The target was glutamate racemase from an unclassified Veillonella.

Target sequence: MTPIQKELPIGVFDSGIGGLSVLSVLAQEFPEEDFIYVGDSANNPVGNRPIEEIEGIATKIAEFLVAQPVKLIVIACNTFSVVALDKLSKQFDVPIVGMAQGIHDALRIKVKQKRKGPLGIMATVATINSHKHMDAVHTLKPHVKVVEQGCKDLAACIEEGHLDDAVLRHCAKEYVQPLVEANVEVAILGCTHYPLVEPILRELAKEQICFVDPAWETSDAVGAILYGEDLEQTSGRKGSIQVCVTSHADRVTSIVQDIFKDTSLEAKLITL

Starting nanobody, numbered sequentially: EVQLVESGGGLVQAGGSLRLSCVASGIDLDLFLTAWYRQPPGNERDWVATIKVKKTDYADSVKGRFTVSRDNAKNTLYLQMNSLEPEDTATYYCWDLDSIIWGQGTLVTVSS

Predicted starting complex, target first:
Amino acid sequence: MTPIQKELPIGVFDSGIGGLSVLSVLAQEFPEEDFIYVGDSANNPVGNRPIEEIEGIATKIAEFLVAQPVKLIVIACNTFSVVALDKLSKQFDVPIVGMAQGIHDALRIKVKQKRKGPLGIMATVATINSHKHMDAVHTLKPHVKVVEQGCKDLAACIEEGHLDDAVLRHCAKEYVQPLVEANVEVAILGCTHYPLVEPILRELAKEQICFVDPAWETSDAVGAILYGEDLEQTSGRKGSIQVCVTSHADRVTSIVQDIFKDTSLEAKLITL
Amino acid sequence: EVQLVESGGGLVQAGGSLRLSCVASGIDLDLFLTAWYRQPPGNERDWVATIKVKKTDYADSVKGRFTVSRDNAKNTLYLQMNSLEPEDTATYYCWDLDSIIWGQGTLVTVSS
Repeated sequence: MTPIQKELPIGVFDSGIGGLSVLSVLAQEFPEEDFIYVGDSANNPVGNRPIEEIEGIATKIAEFLVAQPVKLIVIACNTFSVVALDKLSKQFDVPIVGMAQGIHDALRIKVKQKRKGPLGIMATVATINSHKHMDAVHTLKPHVKVVEQGCKDLAACIEEGHLDDAVLRHCAKEYVQPLVEANVEVAILGCTHYPLVEPILRELAKEQICFVDPAWETSDAVGAILYGEDLEQTSGRKGSIQVCVTSHADRVTSIVQDIFKDTSLEAKLITL
Repeated sequence: EVQLVESGGGLVQAGGSLRLSCVASGIDLDLFLTAWYRQPPGNERDWVATIKVKKTDYADSVKGRFTVSRDNAKNTLYLQMNSLEPEDTATYYCWDLDSIIWGQGTLVTVSS
């Protein structure tokens, strides 16, 4: 691997602002790495589109990132990860990493914190209906009870910028309360939007539930690739974050500044 | 095709030691999160230890007694088990983060 390739940024993408939760974890875990984030907000939402259309959208974003260039792409979206990871990995030479499911961390937390109740899964209705998280849990623990909660409106509510207000609390309560009533003590956040509001979810659960963000497992996979491909940044300097969106740049700028507590960050409007 | 093969189990008296091995093929262990799980008789598999590129973590019941390590040249994951107790009796499995495939496991029996 040439020294020039190590110096390239990591590309991170999502259909909207949800992937900023993943970017936040990555920036925390890899403080010397440079990041380019793309939120294709002009095509949001993507979850209800035909598979071929979702693949096409993801391909255009990956083409943009490769042209910057980047040394690694992280698909910071559960839907894009499920639908497009295999196609993009075959099409592009750069390493591409999708979202982890958070199962390993959830089971470790249950052991370390002695949390006995059923395992909760909060995700979009489409993700819940796939049963991918439940099936993966049952591969490891076939008798563990899993409580699946489809959160019809939660991602959209967060995408509109409701991060800590009465609108969010009203929306989220509908989805948290059934988990509390089922005695869930550990729940996986199976949508990248949900960690953005994790403190509110914890409040609504009256601290009964430890919420697991799969971005941490995803960051472990990223770290493994950076090490194994000799791509780790060695500058010794704090890395940079560049945020690009295809619509609503002013609103996204406010959200980015709040998430990163950095008023110098701005979302740049781009065309794909 | 991904294949994981565990070995090194056996019968040991309490206080004894064993070293388990997990040889991988079809996957490069140094690129992914790997872990040890164990299944006590009549029970489900439980997490034991995790090794990441730069970090290790352990279940409280084995911390200080078990050590996970990796030999990248041999594509092999190890679990060094010291000060074994009867409660450590289980079939031990290795696991990769993105793999759905378990190996056959290796049985450890700790007698008092």

All structures, and all judgements of whether binding rose, fell or held, were computed rather than measured.

## Mutant 1

The nanobody substitutions p.Thr50Ile/p.Tyr58Phe, both in CDR2, underperformed the starting design in silico. Thr50 had hydrogen-bonded to target His104, while Tyr58 only grazed target Lys112. Each substitution removed a hydroxyl, but no reliable binding mode emerged to show which mattered.

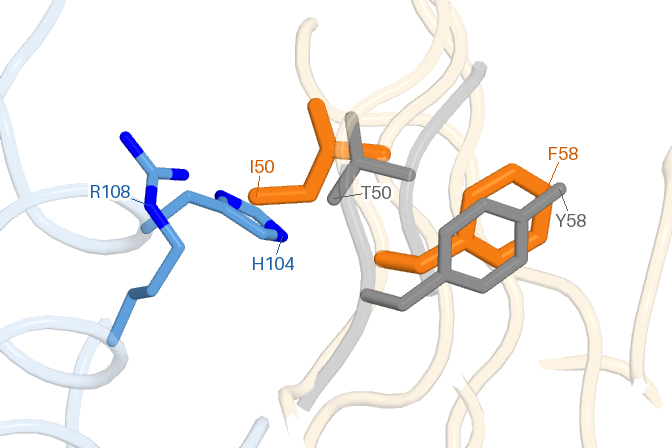
Substitutions p.Thr50Ile/p.Tyr58Phe near target His104 and Arg108, with old side chains gray, new ones orange and target residues blue. Here and below, any dashes link polar atoms that lie close in one sampled model; the text goes by what most predictions agree on, which may be fewer bonds.

## Mutant 2

With p.Leu31Thr/p.Thr50Ile/p.Lys52Tyr/p.Ala59His, the nanobody was expected to be a weaker binder than the start. Its placement was uncertain. Besides again lacking the Thr50 hydroxyl, it gave up the charge with which Lys52 had paired with target Asp220.

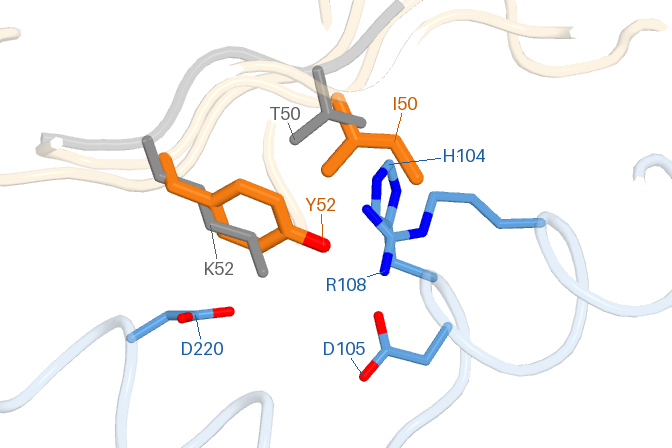
Substitutions p.Lys52Tyr/p.Thr50Ile, laid onto the earlier pose, near target His104, Asp105, Arg108 and Asp220.

## Mutant 3

The pair p.Thr50Gln/p.Asp57Glu also underperformed in silico. Asp57 had formed salt bridges with target Arg108 and Lys112. Both replacements preserved polarity but were longer, suggesting that reach mattered, although the complex could not be modelled with confidence.

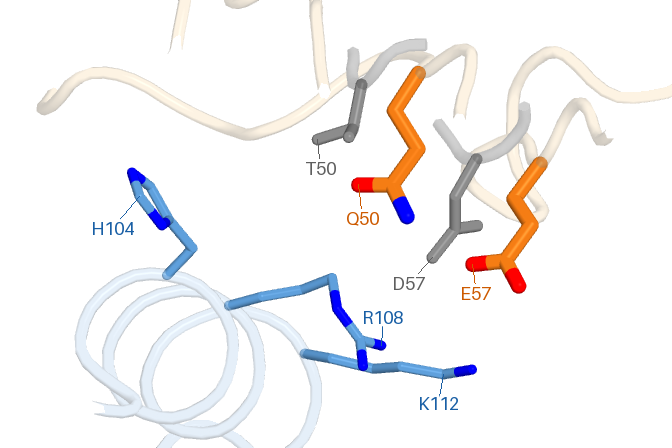
Substitutions p.Asp57Glu/p.Thr50Gln near target His104, Arg108 and Lys112.

## Mutant 4

Weaker binding was predicted for p.Asp57Asn/p.Leu97Thr, again without a dependable pose. CDR3 Leu97 had only brushed target His104 and Glu217, so neutralising Asp57 beside the target's basic residues was the more plausible cause.

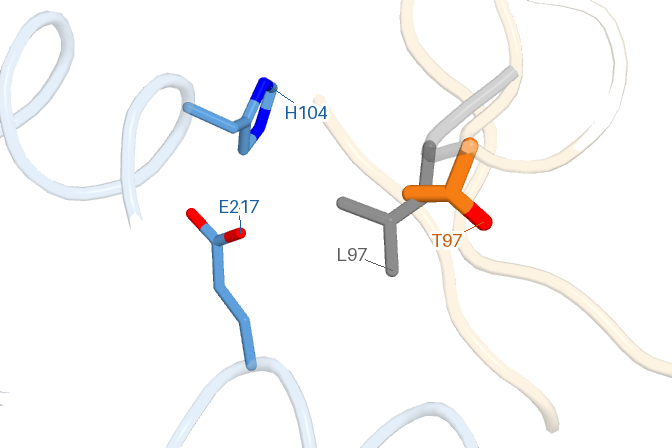
Substitution p.Leu97Thr, laid onto the earlier pose, near target His104 and Glu217.

## Mutant 5

The mutant p.Thr50Pro/p.Asp57Glu underperformed the start in silico. Proline could not supply the hydroxyl that had bonded to target His104 and may have distorted the strand, but the orientation was unresolved.

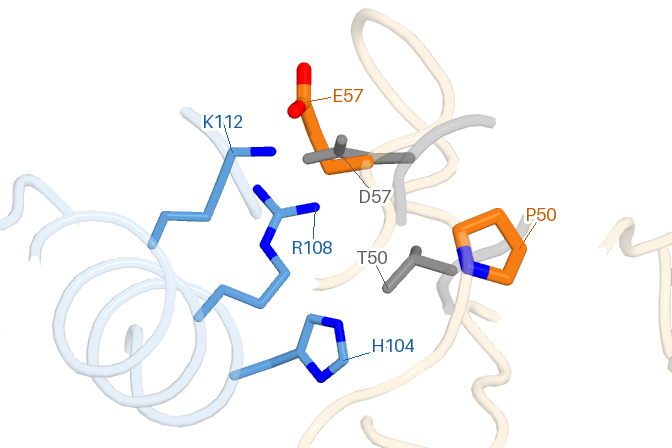
Substitutions p.Asp57Glu/p.Thr50Pro, laid onto the earlier pose, near target His104, Arg108 and Lys112.

## Mutant 6

In CDR1, p.Phe32Tyr/p.Thr34Met was expected to be a much stronger binder and became the best design so far. Whereas Phe32 had skimmed target Ala224, Tyr32 lay against Ala224, Tyr227 and Gly228, a helical surface whose small residues leave room for a ring. Binder Leu33 also reached target Ala224, while Leu31 left target Gly228. Position 34 made no steady contact before or after, although methionine may have helped reposition the loop.

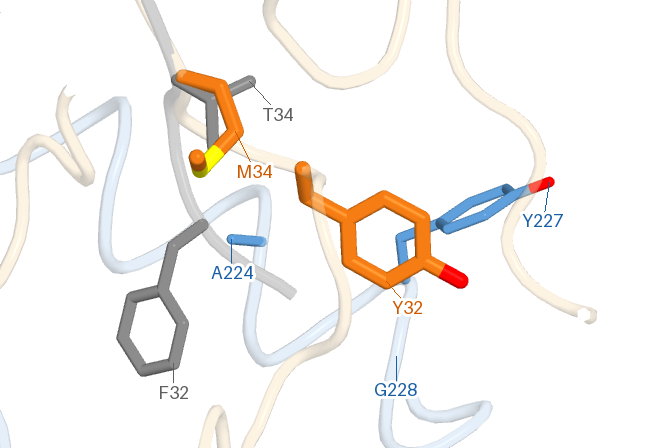
Substitutions p.Phe32Tyr/p.Thr34Met near target Ala224, Tyr227 and Gly228, with the old binder laid onto the new pose.

## Mutant 7

Adding p.Leu29Ser/p.Tyr32Arg/p.Thr50Ile/p.Ala59Val gave a design that underperformed mutant 6 in silico. Arg32 hydrogen-bonded to the backbone of target Ala224 but covered neither Tyr227 nor Gly228. Ile50 leaned on target Arg108 instead of bonding to His104, and the salt bridge from binder Lys55 to target Glu29 disappeared. These losses probably outweighed the new contacts.

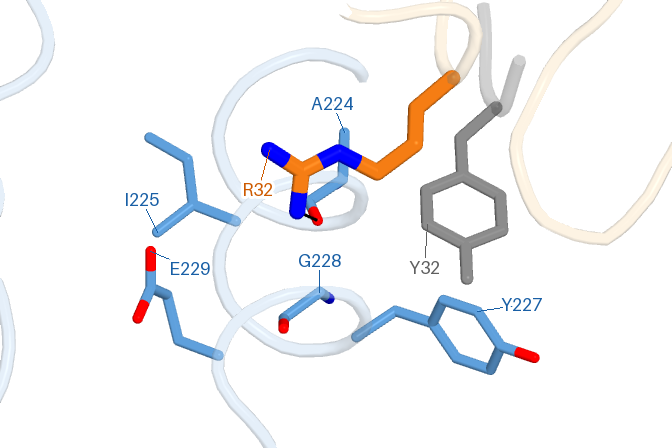
Substitution p.Tyr32Arg near target Ala224, Tyr227 and Gly228.

## Mutant 8

The combination p.Lys54Arg/p.Asp98Gln outperformed mutant 6 in silico and replaced it as the best design so far. In CDR2, Arg54 kept the salt bridge to target Glu232 and also rested against Tyr227, as suits a flat guanidinium group. Gln98 in CDR3 only grazed target Ala221 and Ala224, but removing a negative charge near this acidic helix may also have contributed.

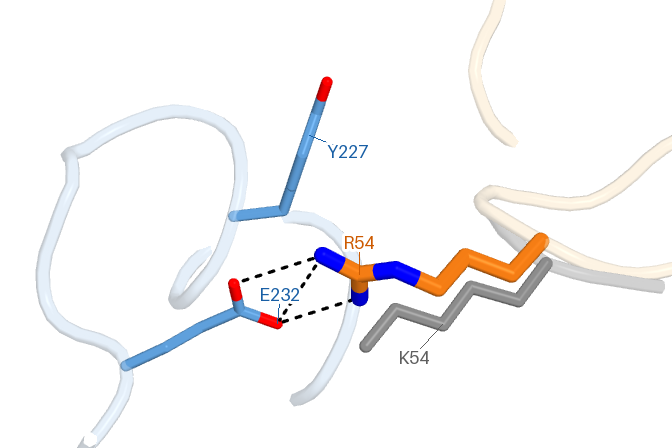
Substitution p.Lys54Arg near target Tyr227 and Glu232.

## Mutant 9

A much weaker binder than mutant 8 was expected from p.Tyr32Leu/p.Leu33Gly/p.Arg54Val/p.Asp57Tyr. No trustworthy pose was obtained. The mutant lacked the ring at 32, the leucine that had met target Asp220 and Ala224, and the charges at 54 and 57, so no single cause could be assigned.

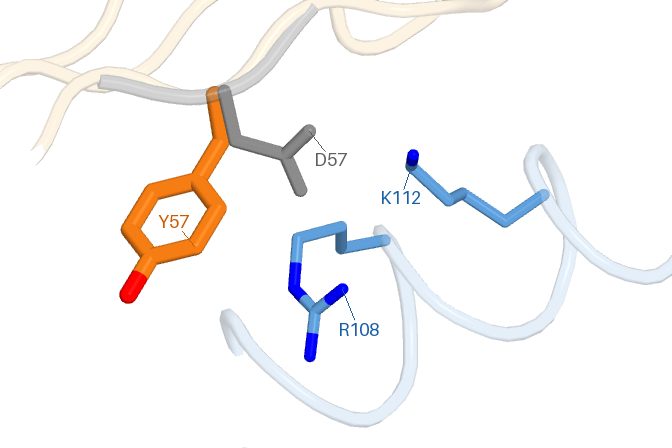
Substitution p.Asp57Tyr, laid onto the earlier pose, near target Arg108 and Lys112.

## Mutant 10

The pair p.Tyr32Leu/p.Arg54Gly underperformed mutant 8 by a wide margin in silico. Leu32 still met target Ala224 and Tyr227, but Gly54 retained none of arginine's contacts with target Tyr227 and Glu232, and the nanobody shifted. This pointed towards position 54 without isolating it.

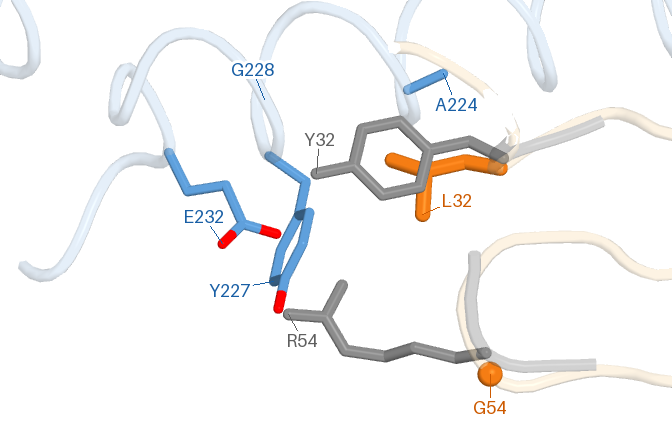
Substitutions p.Tyr32Leu/p.Arg54Gly near target Ala224, Tyr227, Gly228 and Glu232.

## Mutant 11

Predicted binding fell sharply with p.Leu33Arg/p.Arg54Tyr, and the binding mode was uncertain. Tyr54 could not form a salt bridge with target Glu232, and Arg33 may have been too long and polar for leucine's place against target Ala224.

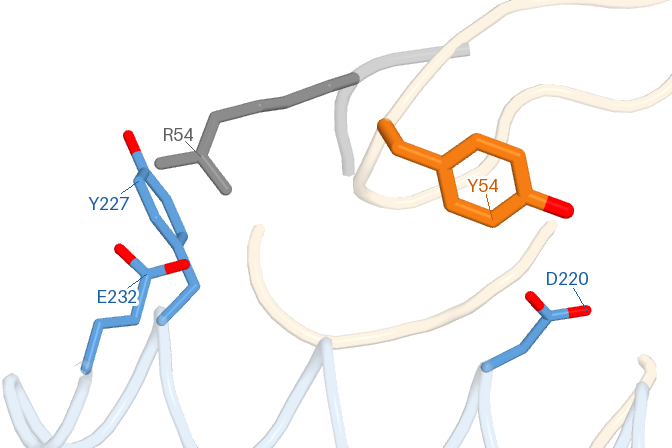
Substitution p.Arg54Tyr, laid onto the earlier pose, near target Asp220, Tyr227 and Glu232.

## Mutant 12

Carrying p.Asp28Ser/p.Asp30Asn/p.Leu31Ile/p.Ile100Lys, this mutant was expected to be a stronger binder than mutant 8 and became the best design so far. In CDR3, Lys100 hydrogen-bonded to target Gln101, which isoleucine had merely brushed. The CDR1 substitutions made no steady contacts, though shedding acidic residues may have helped indirectly. The gain came even though binder Arg54 left target Tyr227 and binder Lys63 approached the like-charged target Lys112.

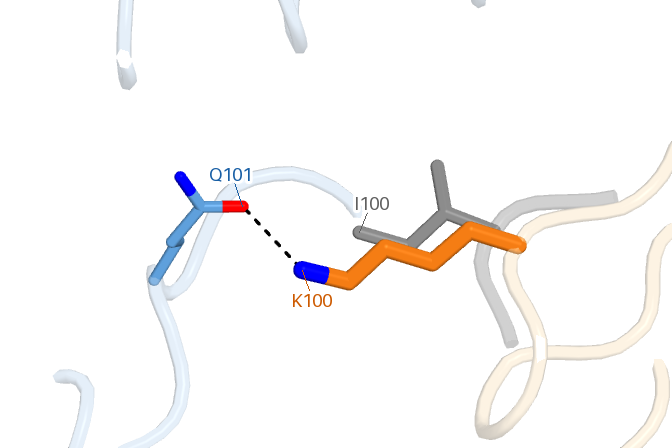
Substitution p.Ile100Lys near target Gln101.

## Mutant 13

The set p.Tyr32Val/p.Arg54His/p.Asp57Gln/p.Tyr58Thr underperformed mutant 12 in silico. The smaller Val32 kept target Ala224 but lost Tyr227 and Gly228. His54 held target Glu232 by a hydrogen bond rather than a salt bridge, Gln57 touched target Arg108 without charge pairing, and the backbone hydrogen bond from position 58 to target Lys112 vanished. New salt bridges, from binder Glu44 to target Lys141 and binder Asp60 to target Lys112, apparently did not compensate.

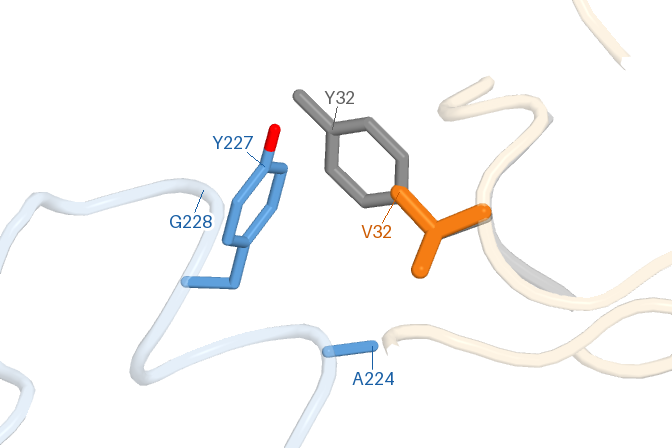
Substitution p.Tyr32Val near target Ala224, Tyr227 and Gly228.

## Mutant 14

With p.Arg54Pro/p.Trp95Met, the design was expected to be a far weaker binder than mutant 12. Pro54 lost the salt bridge to target Glu232, and Met95 in CDR3 failed to replace the indole against target Leu140. The nanobody shifted, gaining framework contacts around target Lys141 but losing others at Glu29, Val111 and Ala224, as though anchors at both ends of the interface had loosened.

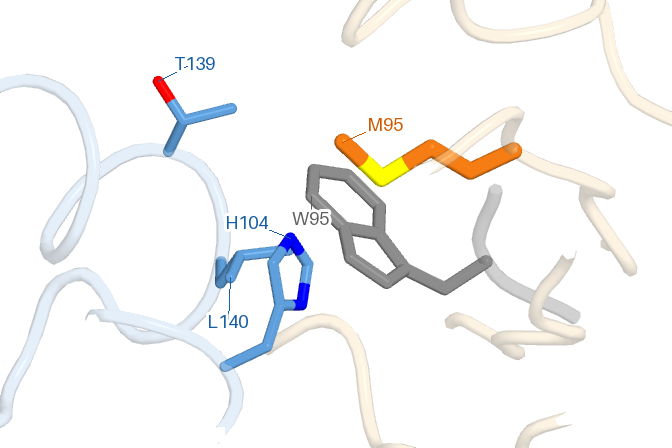
Substitution p.Trp95Met near target His104, Thr139 and Leu140.

## Mutant 15

In silico, p.Val53Asn/p.Leu97Pro markedly underperformed mutant 12. Val53 in CDR2 had nestled against target Ala224 and Tyr227, and Leu97 against target His104, but neither replacement made steady contact. The hydrogen bond from binder Thr50 to target His104 also broke. A polar amide probably suited the nonpolar patch poorly, and proline may have reshaped CDR3.

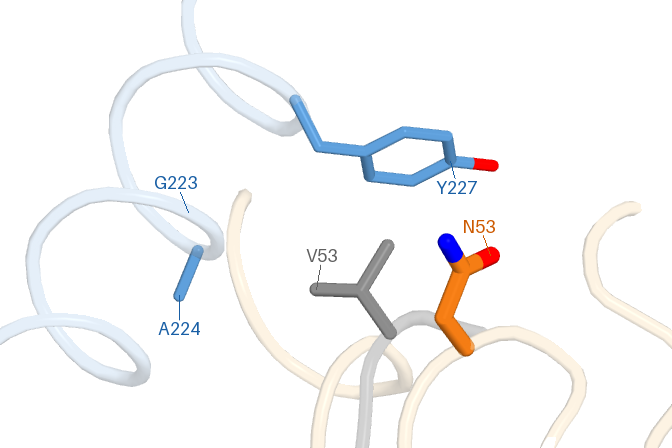
Substitution p.Val53Asn near target Gly223, Ala224 and Tyr227.

## Mutant 16

The pair p.Tyr32Phe/p.Arg54Gln was expected to be a weaker binder than mutant 12. Phe32 preserved tyrosine's contacts with target Ala224, Tyr227 and Gly228, whereas neutral Gln54 only skimmed target Glu232. The lost salt bridge was therefore the likelier explanation.

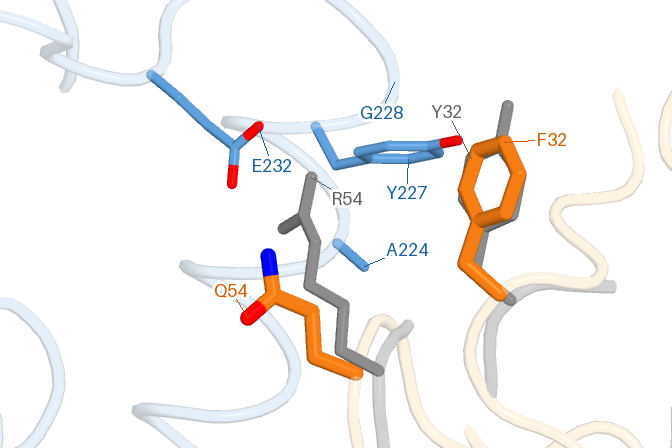
Substitutions p.Tyr32Phe/p.Arg54Gln near target Ala224, Tyr227, Gly228 and Glu232.

## The final design and the target's preferences

Mutant 12, which also carried the substitutions of mutants 6 and 8, was the best overall. It had a confidently modelled interface and was expected to be a much stronger binder than the start.

Final sequence: EVQLVESGGGLVQAGGSLRLSCVASGISLNIYLMAWYRQPPGNERDWVATIKVRKTDYADSVKGRFTVSRDNAKNTLYLQMNSLEPEDTATYYCWDLQSKIWGQGTLVTVSS

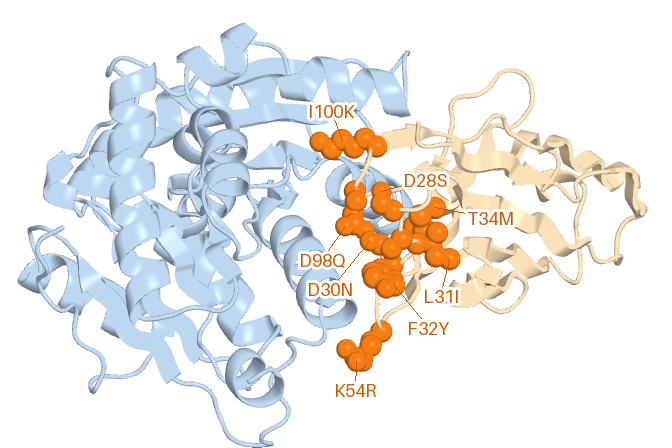
The final complex, with the target pale blue, the binder pale orange and side chains differing from the start as orange spheres.

Although substitutions were always tested in combination, the predictions favored nonpolar coverage of the target helix around Ala224 and Tyr227, by an aromatic ring at binder position 32 together with Leu33 and Val53. They also favored complementary charges, with binder Lys52, Arg54 and Lys55 facing target Asp220, Glu232 and Glu29, respectively, and binder Asp57 facing target Arg108 and Lys112. Target His104 was held by hydrogen bonds from binder Thr50 and Tyr37 and flanked by binder Leu97. Binder Trp95 and Trp102 covered target Leu140, binder Asp46 paired with target Lys141, and binder Lys100 offered a donor to target Gln101.

The predictions disfavored mutants that removed the positive charge at 54, replaced Thr50 or Asp57 even conservatively, or gave up the aromatic or nonpolar side chains at 32, 33, 53 and 95.